Tuning an antibody Fv against a Nocardia Aha1-like domain

The starting design is an antibody Fv modelled against a helix and the adjoining loop of the Activator of Hsp90 ATPase homologue 1/2-like C-terminal domain-containing protein from Nocardia. The structures and effects on binding described here are computed predictions, presumably sensible but never measured.

Target sequence: MCDTATAIELDHYYPHPPEKVWRALTAPTLMAQWMMEPIGFEPLAGNTFEMRTRPMPGQDFSGHIHGEVLEAVAPELLRMTWNDARSDTPTGWIITWQLRPEGHGTRILFSHTGFAPDYPLMQRARSIMSPGWAAMLDNLDTVLTRAN

Starting design: VH: DVQLQESGPSLVKPSQTLSLTCSVTGDSITNDLWSWIRKFPGNRLEYMGYVLPEGGTEYNPSLKSRISITRDTSKNQYYLDLNSVTTEDTATYYCANLGDGYWGQGTLVTVSA VL: DIVLTQSPATLSVTPGNSVSLSCRASQSVRNYLHWYQQKSHESPRLLIKAATERASGIPSRFSGSGSGTDFTLSINSVETEDFGMYFCQQLYPFVITFGGGTKLEIK

In silico complex, binder last:
């Protein structure tokens, strides 16, 4: 059913302790290996940061991300905004990384919320970005395996 | 470089199903929203519906009981089926992508006994 | 559904003069409004996207303005190839709707 039209929600298990997963999520040099290189990122509420990603086809999205950390509770929760740095119009998008210990490892509950269900270009964005986020979570598994 | 081409019958009898094909070149149909739009005599345009990159669909509520948009990603084609047509469905039918605003040339479909 | 009301229905102009075409939405569509041109026997051609952004290959005599509910397409120094129909299209919220059009014709 289309009750997920407002969000991307992903669930991924990592056989690594929460503190290790948290480090990979919040250290800029590690973030660059599985996602994209942040500029100015610190896992601290109120901190603003930028990232570069590929422009989205057919949408006026520059590929230059401006974000603000809304909440950071190590090693459990990271929440942030996600906007186009070249636009004055906020997306309303919120990214949430929730880490839960599970056995000897960690489960990440990932969400990207704020997709207007009645705006076709946001639904296009959701449809394109969902497999992109899933691929990044797979990349994180690889980075964690190599890291100590 | 995106090109869209409609194909299908130009004449359909009332109560039958109107079936059209849009062939897309220059982009994958998994990269954008792909739409059907029709223009009635008198130049009124009506947006019929679209298919998402992941395969989900949205339809104009006025057509929701009669419309189906499907696709074949291996052929890079998407399709319109409009059931139970009447003479009021006579129109020029266009396929189009939403993001960049490219339209096909249009195909006139006449519904007549 | 969002109703887009275009005015005037017909606009007669001598080539070389400038015109403005209006599109009014029944509720705010922010800047999610496109302008199209359609000449006889041709498919629609995108002119302006997001209320103000000229599409690739569109001459600079075309410009768009407005946001919310009140939008204008301006054509400075109309040329003979500009005669035809002009439609606005809103993209927020679904269902996507079109205006009734303005016919631009030679005076």
């Amino acid at each position: 059913m289309c009750d997920t039209a407002t969000a991307i929600e992903l669930d991924h298990y990592y056989p690594h302790p929460p503190e290790k997963v948290w480090r990979a999520l919040t250290a800029p040099t590690l973030m660059a290996q599985w996602m994209m290189e942040p500029i100015g990122f610190e896992p601290l509420a109120g901190n603003t940061f930028e990232m570069r990603t590929r422009p989205m086809p057919g949408q006026d999205f520059s590929g230059h991300i401006h974000g603000e950390v809304l909440e950071a509770v190590a090693p459990e929760l990271l929440r942030m905004t996600w906007n186009d740095a070249r636009s004055d119009t906020p997306t309303g998008w919120i990214i949430t990384w929730q880490l839960r210990p599970e056995g000897h490892g960690t489960r990440i509950l990932f969400s990207h919320t704020g997709f207007a269900p009645d705006y076709p270009l946001m639904q296009r964005a959701r449809s394109i970005m969902s497999p992109g986020w899933a691929a990044m979570l797979d990349n994180l598994d690889t980075v964690l395996t190599r890291a100590n | 470089d995106v090109q869209l081409q409609e194909s299908g019958p130009s004449l359909v009898k009332p109560s039958q199903t109107l079936s059209l094909t849009c062939s897309v070149t220059g982009d994958s149909i998994t990269n954008d929203l792909w739409s059907w739009i029709r223009k009635f005599p008198g130049n009124r345009l009506e947006y019929m519906g679209y298919v998402l990159p992941e395969g989900g669909t949205e339809y104009n509520p006025s057509l929701k009981s009669r419309i189906s948009i499907t696709r074949d990603t291996s052929k890079n084609q998407y399709y319109l089926d409009l059931n139970s047509v009447t003479t009021e469905d006579t129109a020029t039918y266009y396929c189009a992508n939403l993001g960049d605003g490219y339209w096909g040339q249009g195909t006139l479909v006449t519904v007549s006994a | 559904d969002i109703v887009l009301t275009q005015s005037p229905a017909t606009l007669s102009v001598t080539p070389g003069n400038s015109v403005s075409l209006s599109c009014r939405a029944s509720q705010s569509v922010r800047n999610y409004l496109h302008w199209y041109q359609q000449k006889s026997h041709e498919s629609p051609r995108l002119l302006i996207k997001a209320a103000t952004e000229r599409a690739s290959g569109i001459p600079s005599r075309f410009s768009g303005s407005g946001s919310g509910t009140d939008f204008t397409l301006s054509i400075n120094s109309v040329e003979t190839e500009d005669f035809g129909m002009y439609f606005c299209q809103q993209l927020y919220p679904f269902v996507i709707t079109f205006g009734g059009g303005t016919k631009l014709e030679i005076k």

Numbering runs sequentially along each chain, without an antibody scheme. VH covers the target's helix: VH Asp32 forms a salt bridge with Arg124, and VH Leu52, Pro53 and Glu54 lie along the stretch from Gln123 to Ile128. VL meets the target's loop at Asp118 and Tyr119, with a main-chain hydrogen bond from VL Phe94 to Asp118. Hydrophobic side chains from both chains surround the target's Pro120 and Leu121.

1. VL Y32K, in CDR-L1, ranks higher than the start and becomes the running best. The lysine rests against the target's Tyr119 as the tyrosine did, while VH Asn31 gains a backbone hydrogen bond to the target's Arg124. The benefit may be indirect, with the loss of the bulky ring letting the Fv settle differently.

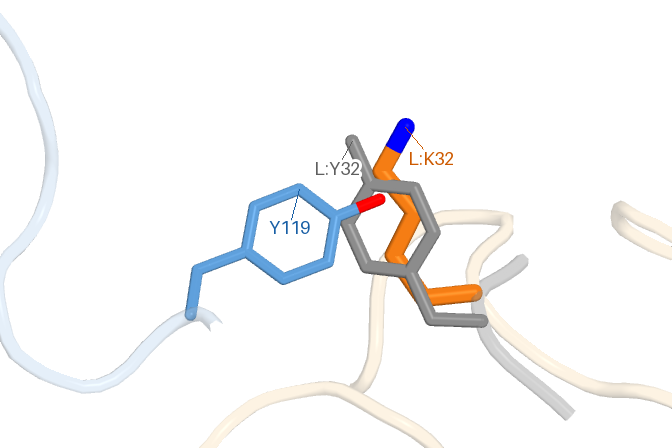
VL Y32K beside the target's Tyr119, with the old side chain gray, the new one orange and target residues blue. The close-ups each come from a single predicted structure, whose polar contacts are dashed; the text counts only contacts that most of the models share.

2. VH E58F, in CDR-H2, ranks far lower than the running best. The glutamate has no persistent target contact, yet with phenylalanine the Fv cannot be placed reliably. The contacts do not explain why.

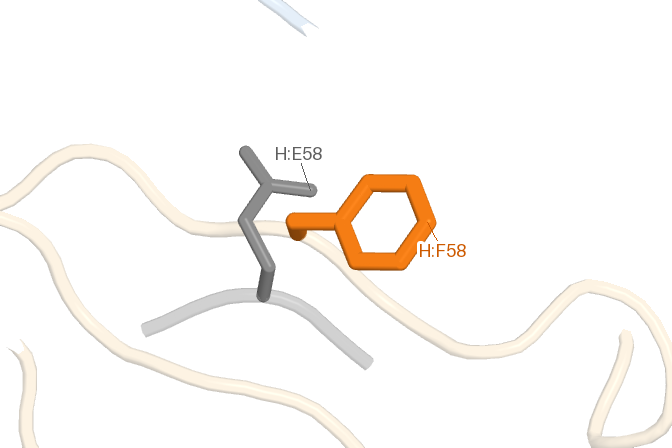
VH E58F, with no target residue near enough to draw.

3. Together, VH L52F, VH D100N and VL K32Y are predicted to destabilize the complex greatly. Beforehand, VH Leu52 touches the target's Gln123, VH Asp100 grazes Gly58 and VL Lys32 leans on Tyr119. Afterwards the binding mode is uncertain. Undoing the first design's gain may contribute, but the blame cannot be divided.

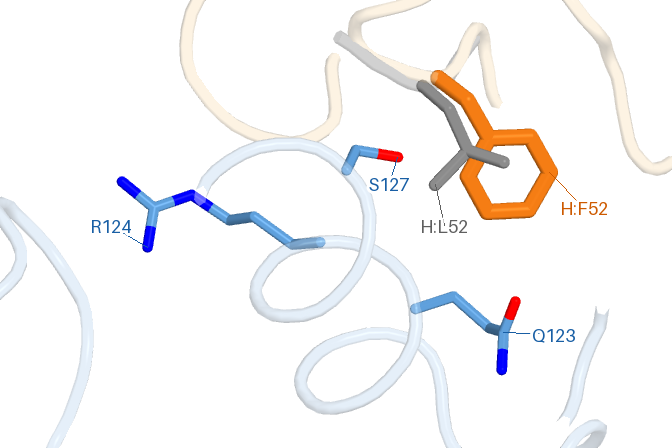
VH L52F overlaid on the earlier pose, near the target's Gln123, Arg124 and Ser127.

4. With VH D32F, in CDR-H1, the design ranks far lower. The aspartate sits against the target's Arg124 and pairs with its charge, whereas the mutant has no dependable docking geometry. Losing that salt bridge and adding a bulky ring is a plausible cause.

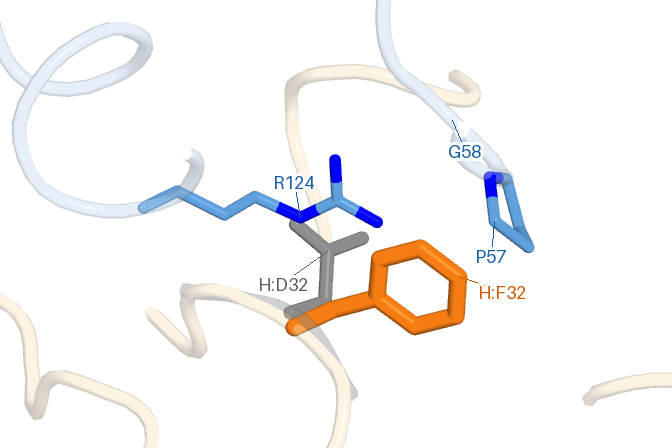
VH D32F overlaid on the earlier pose, near the target's Pro57, Gly58 and Arg124.

5. Combining VH P53G, VL P93R and VL F94L is predicted to stabilize the complex greatly, and all three join the running best. In CDR-L3, Arg93 adds a salt bridge to the target's Asp118, which proline only touched. VL Leu94 keeps the main-chain bond to Asp118 and the contact with Pro120, and now also nestles against Asp118. VH Gly53 trades proline's contacts with the target's Ser127 and Ile128 for a backbone hydrogen bond to Ser127. The Fv shifts as well: VH Asn31 and Asp32 reach Ile128, and VH Asp32 gains a backbone bond to Ser127. VH Asn31 loses its bond to Arg124, and VH Tyr50 and Leu98 leave Pro120. This design alone cannot credit any single mutation.

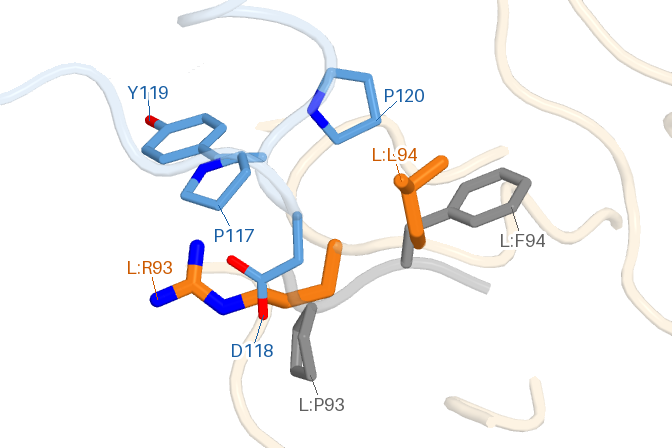
VL F94L and P93R beside the target's Pro117, Asp118, Tyr119 and Pro120.

6. The reversion VL R93P ranks far lower. Proline makes no lasting target contact, so the salt bridge to Asp118 disappears, and VH Leu52 and Gly53 let go of Ser127. VH Tyr50 regains Pro120 and VL Lys32 pairs with the target's Asp60, without making up the loss. This isolates VL Arg93 as important, probably for its charge pairing.

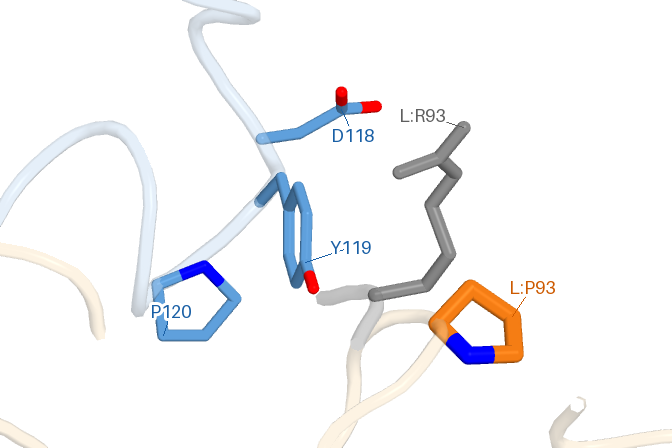
VL R93P beside the target's Asp118, Tyr119 and Pro120.

7. VL L94R is predicted to destabilize the complex. Arginine preserves the main-chain bond and contact with the target's Asp118 but loses Pro120. That nonpolar ring probably prefers a hydrophobic neighbor, as both leucine and phenylalanine can provide.

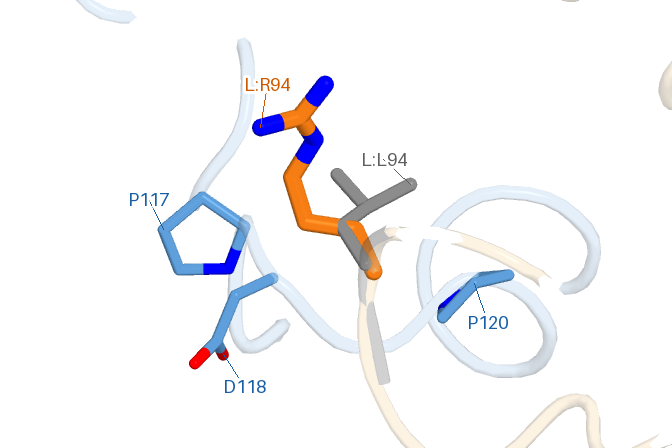
VL L94R beside the target's Pro117, Asp118 and Pro120.

8. In CDR-H3, VH G99S ranks lower. Glycine only brushes the target's Gly58, Leu121 and Arg124, while serine hydrogen-bonds to Arg124, and VH Tyr50 and VL Leu91 pick up Pro120. However, VH Asn31 and Asp32 lose Ile128, and the latter loses its backbone bond to Ser127. A small polar group may be a poor match so close to the target's Leu121.

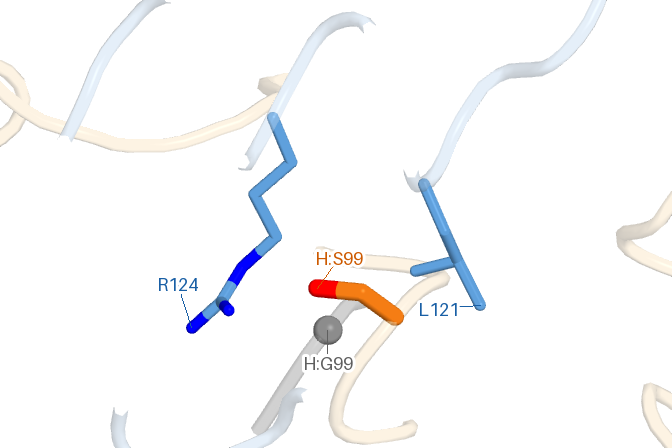
VH G99S beside the target's Leu121 and Arg124.

9. VL A50S, in CDR-L2, leaves the ranking essentially unchanged. Neither side chain engages the target consistently, so the hydroxyl seems to have nothing to add. Alanine stays.

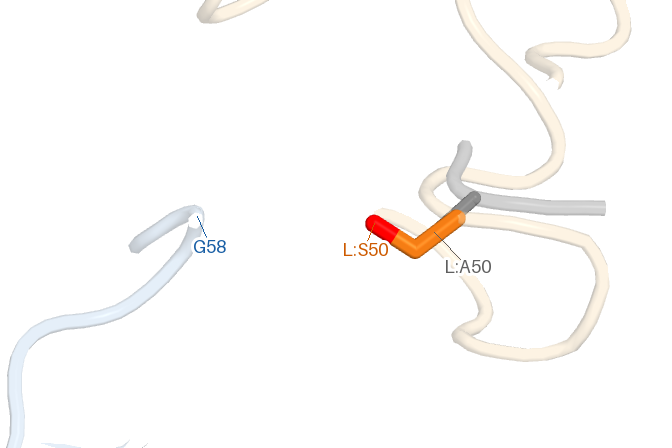
VL A50S near the target's Gly58.

10. The design carrying VH E54F ranks lower. This CDR-H2 glutamate forms a salt bridge with the target's Arg126 and a hydrogen bond with Ser127. Phenylalanine lies against both residues but can make neither bond, which likely explains the drop, even though VL Lys32 gains the salt bridge to Asp60.

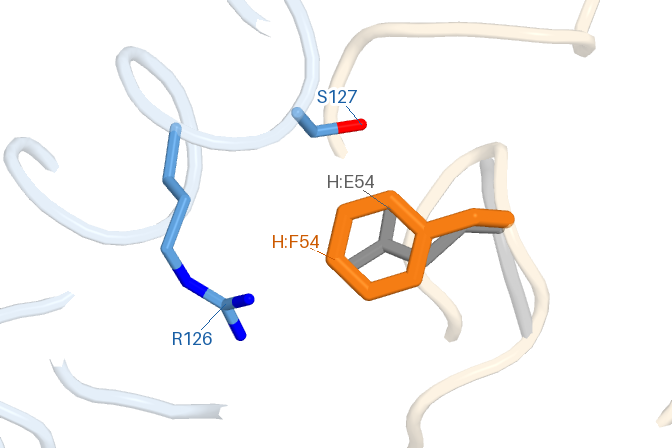
VH E54F beside the target's Arg126 and Ser127.

11. VL K32N ranks about level with the running best, which keeps its lysine. Asparagine retains the contacts with the target's Tyr119 and Leu121 and adds a hydrogen bond to Tyr119. A positive charge therefore seems unnecessary here, at least in this background.

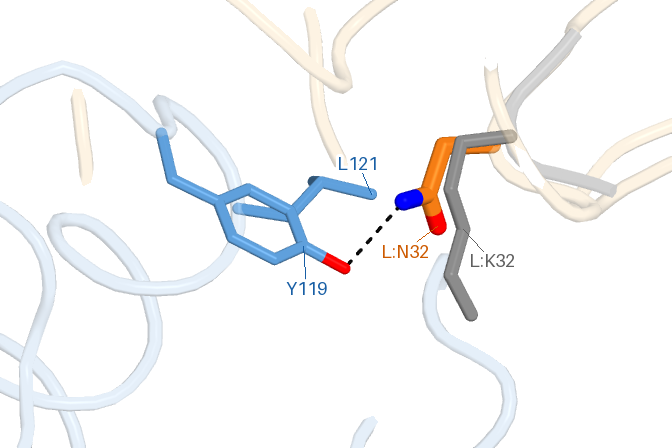
VL K32N beside the target's Tyr119 and Leu121.

12. VL L91V, in CDR-L3, is predicted to destabilize the complex sharply. Valine still touches the target's Leu121, but across the interface VH Asn31 and Asp32 lose Ile128. The shorter, beta-branched side chain may alter how the Fv sits, though the contact changes look modest for so large a drop.

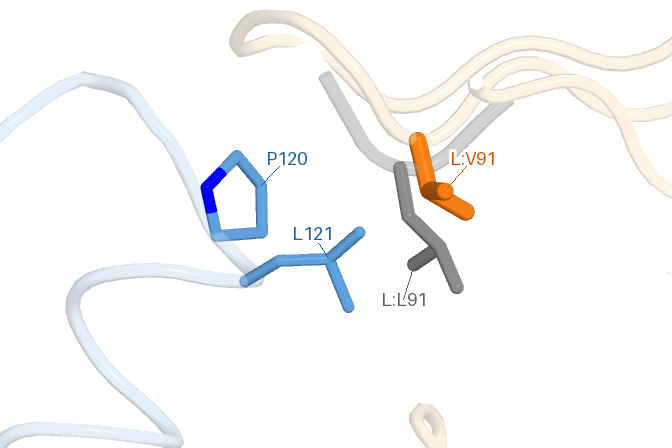
VL L91V beside the target's Pro120 and Leu121.

13. With VH L33T, VH E54T and VL L91M, the design ranks far lower. VH Thr33 keeps the target's Arg124 but gives up Pro120. VH Thr54 merely skims Arg126, Ser127 and Ser130 in place of glutamate's polar bonds, and VH Gly53 loses its bond to Ser127. VL Met91 still meets Leu121, and VL Lys32 pairs with Asp60. Either threonine could be costly, but no mutation is isolated.

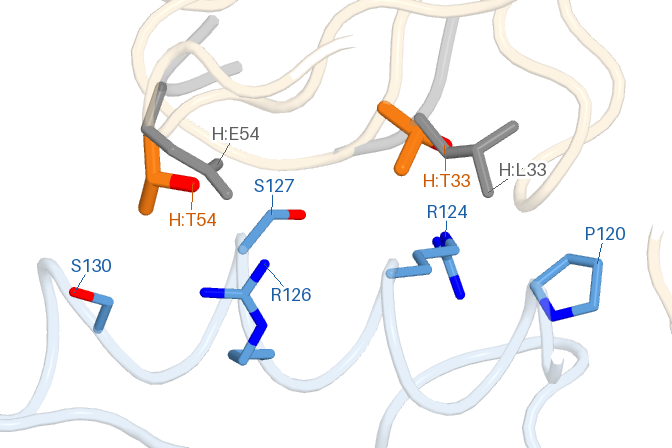
VH E54T and L33T beside the target's Pro120, Arg124, Arg126, Ser127 and Ser130.

14. VL R30K, Y92S and R93P together rank far lower. In the running best, VL Arg30 grazes the target's Thr89, VL Tyr92 lies against Tyr119 and VL Arg93 pairs with Asp118. The mutant's placement is too uncertain to read contacts from. R93P was already very costly alone, so this says little about the other two.

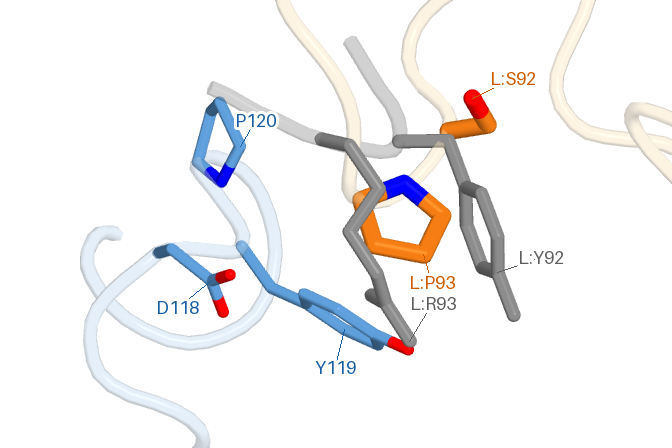
VL R93P and Y92S beside the target's Asp118, Tyr119 and Pro120.

15. VH G99L ranks higher and becomes the running best. Where glycine hardly reached the target, leucine fits against Pro120, Leu121 and Arg124, and VL Lys32 gains the Asp60 salt bridge. VH Asp32 loses Ser127 and Ile128, and VH Leu33 loses Arg124. Serine here cost VH Asp32 the same contacts, so leucine's advantage probably comes from covering nonpolar surface.

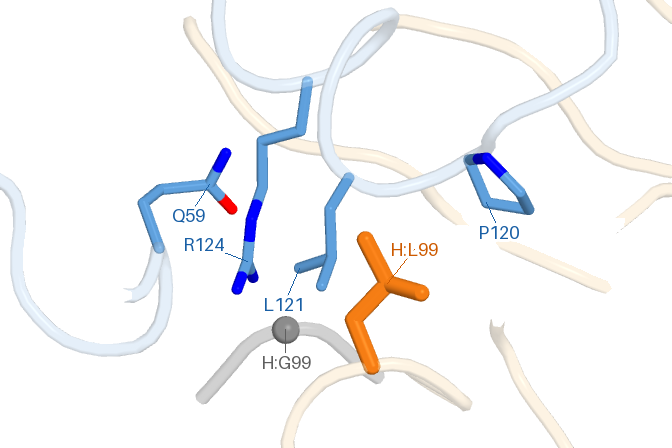
VH G99L beside the target's Gln59, Pro120, Leu121 and Arg124.

Design 15 is the best overall. It carries VH P53G and G99L with VL Y32K, P93R and F94L, ranks far higher than the start, and has a confidently predicted interface.

Final design: VH: DVQLQESGPSLVKPSQTLSLTCSVTGDSITNDLWSWIRKFPGNRLEYMGYVLGEGGTEYNPSLKSRISITRDTSKNQYYLDLNSVTTEDTATYYCANLLDGYWGQGTLVTVSA VL: DIVLTQSPATLSVTPGNSVSLSCRASQSVRNKLHWYQQKSHESPRLLIKAATERASGIPSRFSGSGSGTDFTLSINSVETEDFGMYFCQQLYRLVITFGGGTKLEIK

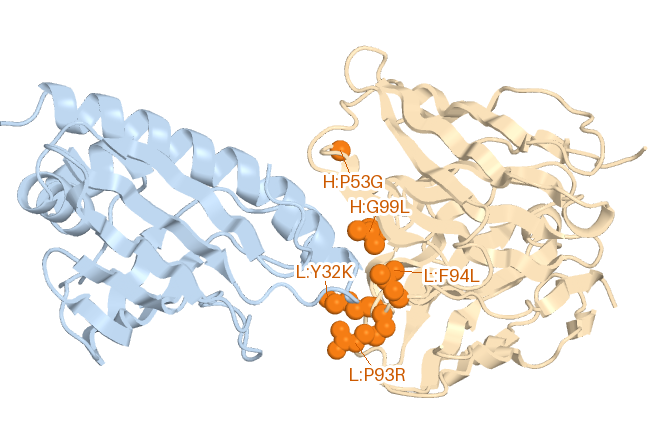
The final complex, with the target pale blue, the binder pale orange and side chains that differ from the start as orange spheres.

For this target, the predictions favor a hydrophobic center flanked by complementary charges. The target's Pro120 and Leu121 are best covered by leucines at VH 99, VL 91 and VL 94, alongside VH Leu33 and VL Ile96. Around them, the favored partners are VL Arg93 for the target's Asp118, VH Asp32 for Arg124 (joined by VH Asp100 in the final model), and VH Glu54 near Arg126 and Ser127. The VL 94 backbone bonds to Asp118 and VL Tyr92 covers Tyr119, while VL 32 accepts lysine or asparagine.

The predictions disfavor phenylalanine in place of the acidic residues at VH 32, 54 and 58, even though the last has no steady contact. They also disfavor proline at VL 93, valine at VL 91, and polar replacements at the hydrophobic center, such as serine at VH 99 or arginine at VL 94. An added hydrogen bond or salt bridge is not enough to raise a design's rank, so weigh each against what the rest of the interface loses.